Editing a nanobody against a bacterial toxin

The starting design is a nanobody that meets its target, the toxin of an addiction system from Gammaproteobacteria, with its CDR loops and one face of its framework. The structures and outcomes here are model predictions, so experiments might show different effects on binding.

Target sequence: MSNLSALVGAVLFAWLPEDEHPHQPGPKYRPVLVIDADPEGKRVCLAYGTSQRVDQNGKGEITFRKDEINGLTKDTKFCLGKTKWVPVAPEYLSKTKTAGGLTVLGMTPRNRTDDLVDRLEEVADL

Starting nanobody: EVQLLESGGGLVQPGGSLRLSCAASGRTSDIDYMAWFRQAPGKERELVSEITRKGSTYYADSVKGRFTISRDNSKNTLYLQMNSLKPEDTAVYYCNALTNRGGRPSAYWGQGTLVTVSS

Predicted structure:
């Protein structure tokens, strides 16, 4: 991973930490959206994704339909106010938690970039 | 923006102690994580210890029991108490802050402070 910044806007799966245990992988391998990267620290900032209530978007929420992102099997809502910084490491980003690279499902479509920026601005005050 | 300034590095004998400080300024209310990283010559930068806004801490295995991270929110200052220092701890130590409030996550780094553990 020589350029982690290229992952910004990517949708992938991760063992996203829970608030109660922020320094360890979470219990569910779930869709996440990469909203920032720290190449020097080898970390990425991941927004929580869910297939629940995808038609009920509040502030700072953005839904991608499965047809918009190649690897999604369900319409997925990303909650941009629910984020965690995680290490770029197999135990967080690999389904097996042991080895191998992460699998990018797809990138935020070019025509959705302005919407994503707008939704990120909505969480500036939360 | 956040600015970070480290201090407290120096030369110390094996078994000695040092306390590093990192003063944060700017939009410090946006900081969610603060951390110490270190980089020895010819090696990659590595995470030493991390503390969240709520006080949850992480330590690399190589420093557990010897180093203590803490944060003084009233002074916006991060500390690293380093005890039982070994030559292997010799490195430039960097302060790091990750924001996750105020709308846009970002990473900020200090300039580093050199710690040398040598007879």
């Amino acid at each position: 991973m020589s350029n982690l910044s290229a992952l910004v806007g990517a949708v992938l799966f991760a063992w996203l930490p829970e608030d109660e245990h922020p320094h360890q992988p979470g219990p569910k391998y779930r869709p996440v959206l990469v909203i920032d990267a720290d190449p020097e620290g080898k970390r990425v900032c991941l927004a929580y994704g869910t297939s629940q209530r995808v038609d009920q978007n509040g502030k700072g929420e953005i839904t991608f339909r499965k047809d918009e992102i190649n690897g999604l099997t369900k319409d997925t809502k990303f909650c941009l106010g629910k984020t965690k910084w995680v290490p770029v490491a197999p135990e967080y980003l690999s389904k097996t938690k042991t080895a191998g690279g992460l699998t990018v499902l797809g990138m935020t479509p070019r025509n959705r970039t302005d919407d994503l920026v707008d939704r990120l601005e909505e969480v500036a005050d939360l | 923006e956040v600015q970070l300034l480290e201090s407290g590095g120096g030369l110390v004998q094996p078994g000695g102690s040092l306390r590093l400080s990192c003063a944060a300024s700017g939009r410090t209310s946006d900081i969610d994580y603060m951390a110490w990283f270190r980089q020895a010559p010819g090696k990659e930068r590595e995470l030493v210890s991390e503390i969240t806004r709520k006080g949850s801490t992480y330590y690399a295995d190589s420093v557990k029991g010897r180093f203590t991270i803490s944060r003084d929110n009233s002074k916006n200052t991060l500390y690293l108490q380093m005890n039982s220092l070994k030559p292997e701890d010799t490195a430039v130590y960097y302060c790091n802050a990750l924001t996750n409030r105020g709308g846009r996550p970002s990473a900020y780094w200090g300039q580093g402070t050199l710690v040398t553990v040598s007879s």

Numbering runs sequentially along each chain and follows no antibody scheme. In the binder's CDR3, Leu98 lies against target Arg43 and Trp85, while Pro105, Ser106 and Ala107 follow the target strand bearing Ile35, Asp36 and Asp38. Tyr33 of CDR1 also touches target Trp85, and CDR2 meets a target loop at Pro22 and His23. From the framework, Phe37 and Trp109 rest against target Gly41, and Glu44 and Arg45 form salt bridges with target Lys42 and Glu40. Each variant is compared with the working design, the best one up to that point.

1. What happens when Leu98→Asp puts a negative charge in CDR3? The variant ranks far worse. Leucine lies against target Arg43 and Trp85, whereas with aspartate the nanobody cannot be placed reliably. An acid beside an arginine may look attractive, but losing nonpolar surface and shielding a charge from water probably cost more than such a pairing could repay.

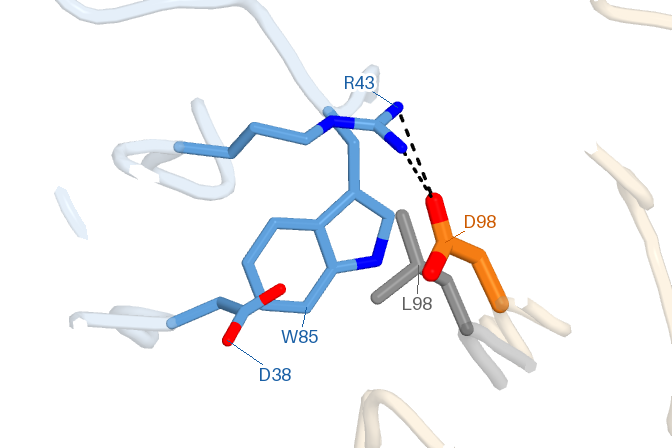
Leu98→Asp with target Asp38, Arg43 and Trp85, showing the old side chain in gray, the new one in orange and the target's residues in blue. Each close-up shows one of several predicted models, with close polar atoms joined by dashes; the text follows the consensus of the predictions, so the two can differ.

2. How does Ser106→Gly, which removes a small CDR3 side chain, fare? Predicted binding is improved, and the edit joins the working design. The hydrogen bond to target Asp36 comes from the binder's backbone, so it survives, and binder Asn100 gains packing against target Thr83. Glycine may let the loop settle more comfortably along the strand.

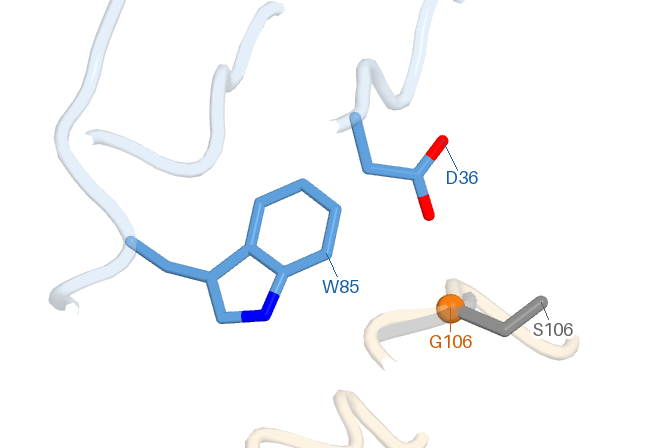
Ser106→Gly with target Asp36 and Trp85.

3. What does an aromatic ring, introduced by Leu98→Phe, do? It is predicted to diminish binding sharply. The leucine contacts with target Arg43 and Trp85 give way to a complex with no dependable arrangement. Phenylalanine is also hydrophobic, which suggests that size and shape matter here too.

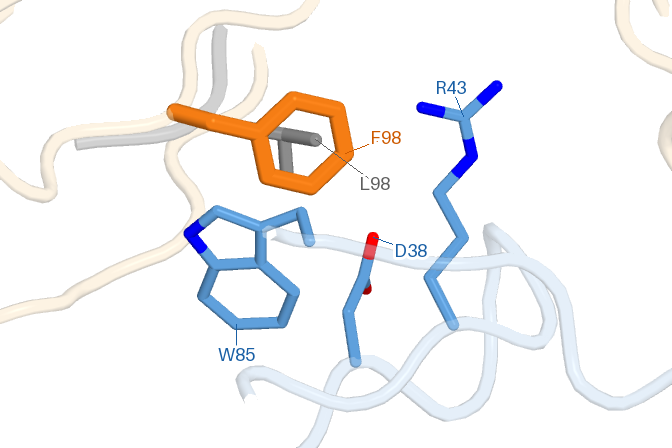
Leu98→Phe with target Asp38, Arg43 and Trp85.

4. What comes of lengthening an acidic CDR1 side chain with Asp32→Glu? This variant is superior by the score, so the working design now carries Asp32→Glu/Ser106→Gly. Neither residue keeps a steady contact with the target. Elsewhere, binder Tyr33 now hydrogen-bonds to the backbone of target Trp85 while lying against that residue, and binder Glu50 gains a salt bridge with target Arg43. Binder Glu50 stops packing against target His23, binder Ser56 loses its hydrogen bond there, and binder Asn100 loses its packing against target Thr83. The benefit is presumably indirect.

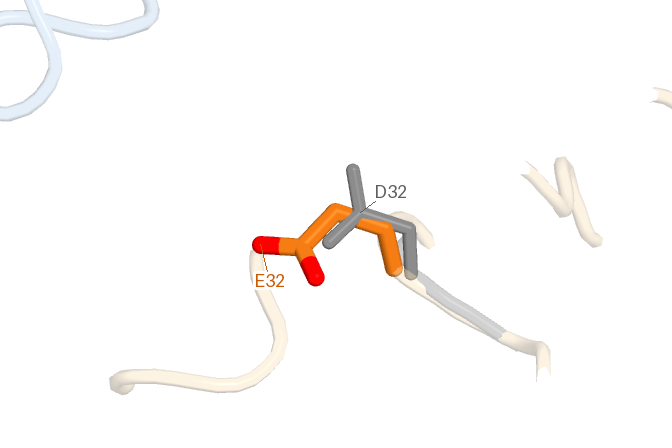
Asp32→Glu, with no target residue near enough to be drawn.

5. Next door, how does the larger ring of Tyr33→Trp do? It ranks worse. Tyrosine touches target Trp85 and hydrogen-bonds to its backbone, but tryptophan lies against target Pro22 and His23 instead. Binder Glu50 and Ser56 regain contacts with that histidine, and Ser56 leaves the proline. These gains at the target loop apparently fail to replace the hold on Trp85.

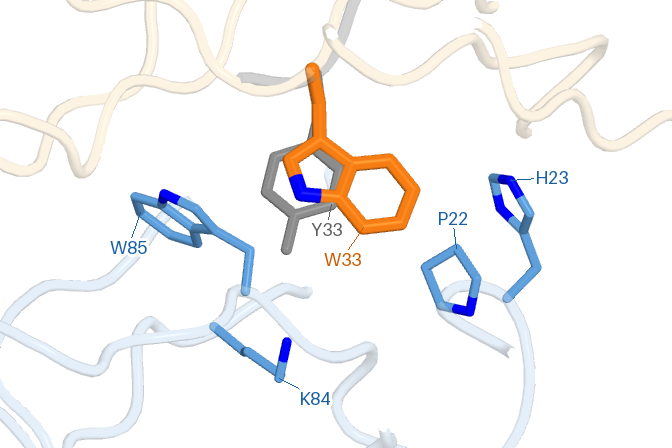
Tyr33→Trp with target Pro22, His23, Lys84 and Trp85.

6. What follows from exchanging isomers, as in Leu98→Ile? Predicted binding is greatly reduced. No trustworthy placement emerges to compare with leucine's fit against target Arg43 and Trp85. Isoleucine has the same volume but branches nearer the backbone, so the site seems to depend on leucine's particular shape.

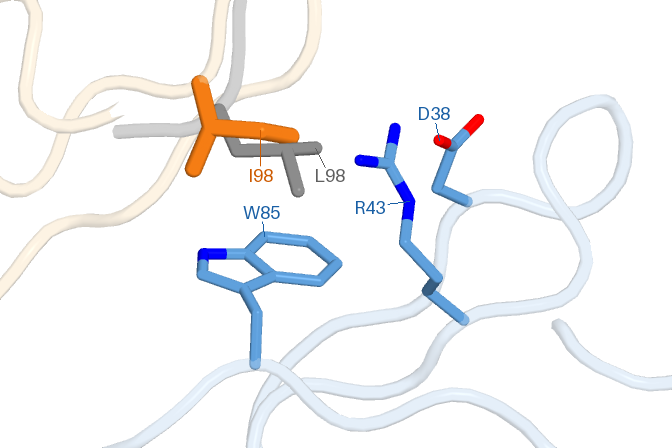
Leu98→Ile with target Asp38, Arg43 and Trp85.

7. How does adding a hydrophobic side chain to CDR3 with Gly103→Leu turn out? The variant is inferior by the score. Glycine only grazes Leu120, Val123 and Ala124 on a target helix, while leucine rests against Ala124. Binder Arg104 gains a salt bridge with target Glu121, and binder Pro105 gains contact with target Trp85 as binder Asn100 loses it. Accommodating leucine may disturb the loop more than the new contacts are worth.

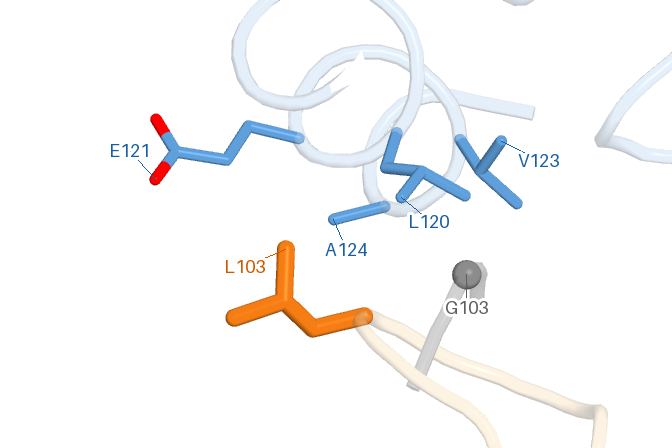
Gly103→Leu with target Leu120, Glu121, Val123 and Ala124.

8. What about a polar amide beside the target strand, from Gly106→Asn? Predicted binding is reduced. The backbone hydrogen bond to target Asp36 remains, and the contacts offer no explanation. Since serine also ranks below glycine, this position may favor glycine's small size or backbone freedom.

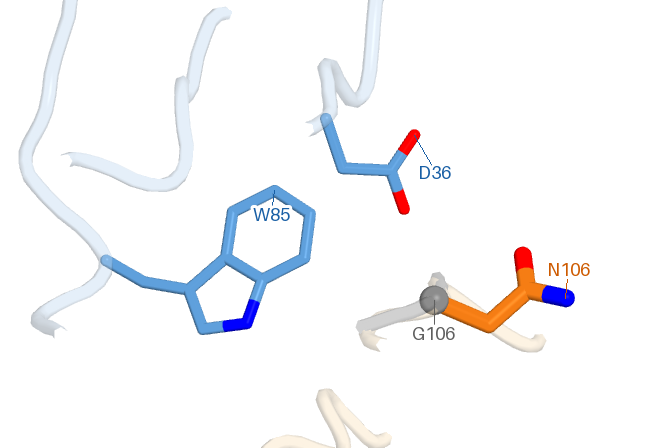
Gly106→Asn with target Asp36 and Trp85.

9. In CDR2, what is the effect of the longer side chain of Thr52→Gln? It ranks worse than the working design. Threonine touches target Pro22, and glutamine reaches His23 as well. Binder Glu50 and Ser56 also add contacts with that histidine, but Glu50 gives up its salt bridge with target Arg43, which may be the more valuable interaction.

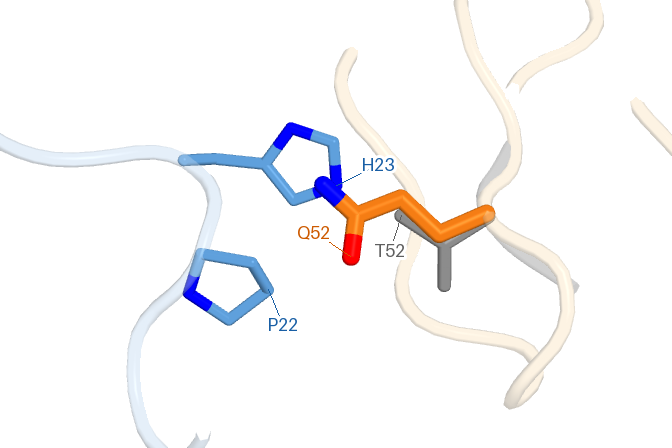
Thr52→Gln with target Pro22 and His23.

10. Back in CDR3, how does Thr99→Tyr compare? It is far inferior by the score. The residue keeps its backbone hydrogen bond to target Trp85, and binder Asn100 and Arg104 gain contacts with target Thr83 and Ala124, respectively. However, the hydrogen bonds from binder Tyr33 to target Trp85 and from binder Gly106 to target Asp36 disappear. The bulky ring probably alters how the loops sit.

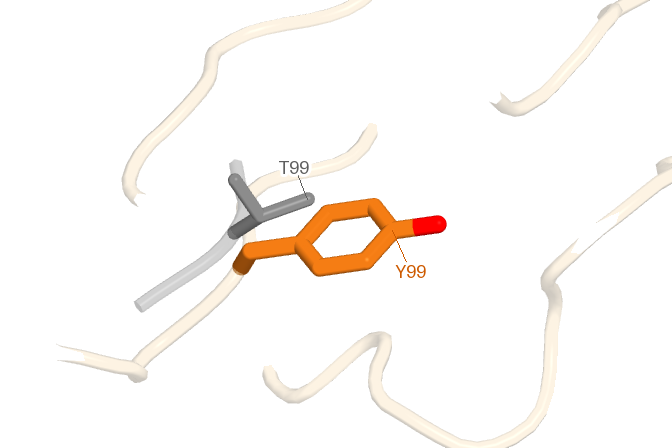
Thr99→Tyr, with no target residue near enough to be drawn.

11. What does a branched, nonpolar side chain do in Gly106→Ile? The edit is predicted to diminish binding greatly. Isoleucine only brushes target Asp36 and Trp85, and the backbone hydrogen bond to Asp36 is gone. Binder Asn100 also loses its packing against target Trp85, though binder Ser56 gains a hydrogen bond to target His23. Branching next to the backbone may keep the loop from lying along the strand.

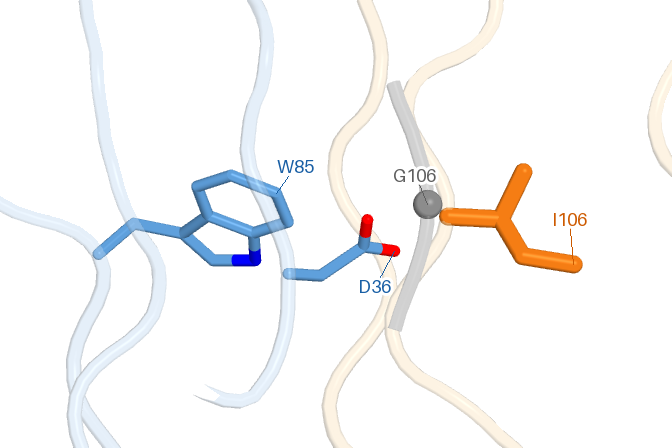
Gly106→Ile with target Asp36 and Trp85.

12. What happens when Pro105→Lys trades a ring for a flexible, positive side chain? The variant ranks worse. Proline sits against target Ile35, Asp36 and Cys45; lysine keeps Ile35 and Cys45 but exchanges Asp36 for Thr83. Binder Arg104 gains contact with target Ala124 and a salt bridge with Asp125, and binder Ser56 hydrogen-bonds to target His23. Proline's compact fit and rigidity likely count for more than these additions.

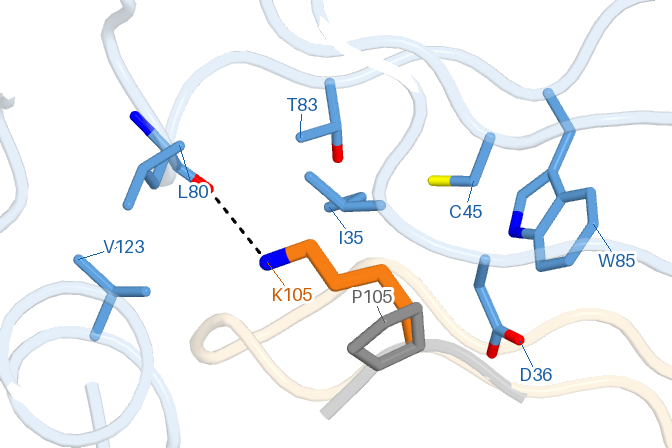
Pro105→Lys with target Ile35, Asp36, Cys45, Leu80, Thr83, Trp85 and Val123.

13. How does Leu98→Tyr, with its hydroxyl-bearing ring, fare? Predicted binding is reduced by a wide margin. Tyrosine still touches target Arg43 and Trp85, and adds packing and a hydrogen bond with target Asp38. But the nanobody shifts: its Phe37 and Asn96 lose their contacts with target Arg43, and its Tyr33 loses the hydrogen bond to target Trp85. The ring seems to make room for itself at its neighbors' expense.

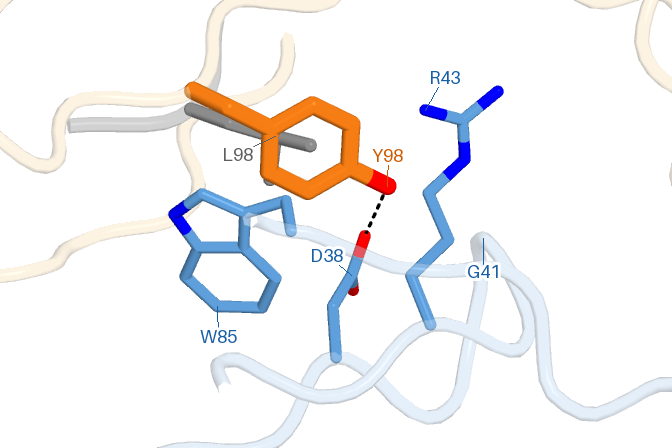
Leu98→Tyr with target Asp38, Gly41, Arg43 and Trp85.

14. And what does the same ring do in Gly106→Tyr? It ranks far worse. Like isoleucine, tyrosine makes only glancing contact with target Asp36 and Trp85 and forfeits the backbone hydrogen bond. Binder Pro105 gains contact with target Trp85, but framework Trp109 stops packing against target Asp38. Bulk here appears to pry the binder from the strand.

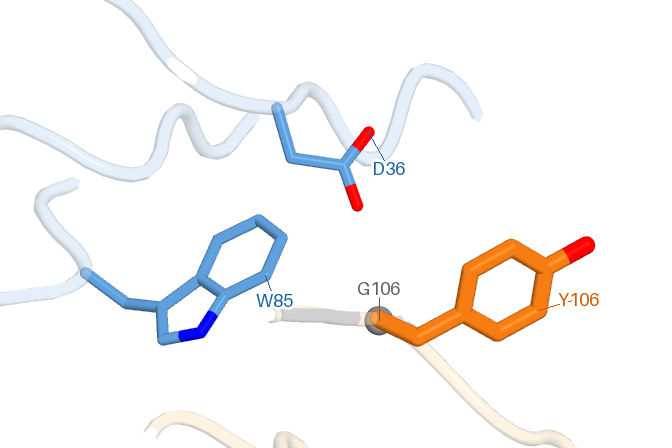
Gly106→Tyr with target Asp36 and Trp85.

15. What comes of making a CDR2 residue nonpolar with Ser56→Val? Predicted binding is essentially unchanged, and the working design keeps serine. Serine touches target Pro22, while valine touches both Pro22 and His23. The added contact brings no evident benefit, suggesting some tolerance at this position.

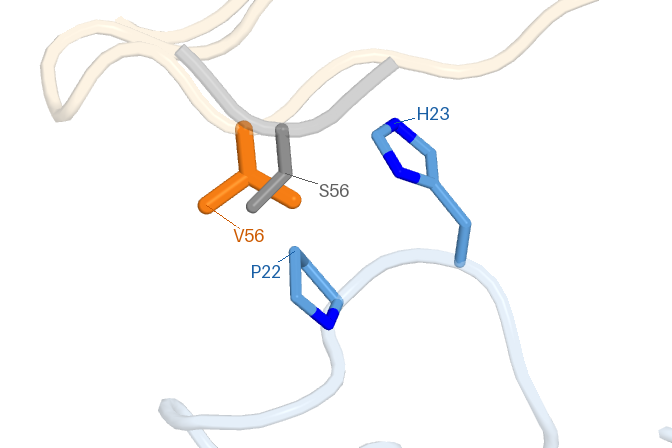
Ser56→Val with target Pro22 and His23.

The best design overall is Asp32→Glu/Ser106→Gly, which ranks far better than the start and has a confidently predicted interface.

Final nanobody: EVQLLESGGGLVQPGGSLRLSCAASGRTSDIEYMAWFRQAPGKERELVSEITRKGSTYYADSVKGRFTISRDNSKNTLYLQMNSLKPEDTAVYYCNALTNRGGRPGAYWGQGTLVTVSS

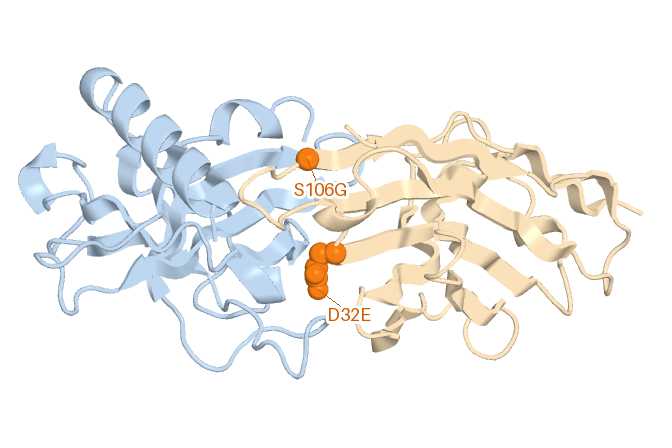
The whole final complex, with the target in pale blue, the binder in pale orange and the side chains changed by Asp32→Glu/Ser106→Gly as orange spheres.

Against this target, the predictions favor a binder that fits closely around target Arg43 and Trp85. That means leucine at binder position 98, where aspartate, isoleucine, phenylalanine and tyrosine all rank far worse. Around it, they favor binder Tyr33 over tryptophan for its hold on target Trp85, and the compact Thr99 over tyrosine. Binder Glu50 and Asn96 supply polar partners for target Arg43, and Glu32 is preferred to aspartate despite having no steady target contact.

Along the target strand from Ile35 to Asp38, the predictions favor the rigid binder Pro105 followed by Gly106, whose backbone hydrogen-bonds to target Asp36. Small polar side chains at position 106 keep that bond but rank worse, and bulky ones lose it and rank far worse. Framework Phe37, Glu44, Arg45 and Trp109 provide aromatic packing and complementary charges, though no variant tests them. Binder position 56 accepts serine or valine. What the predictions discourage is enlarging binder positions 33, 52, 98 or 103 to reach more of the target, since each new contact made that way comes with the loss of an existing one.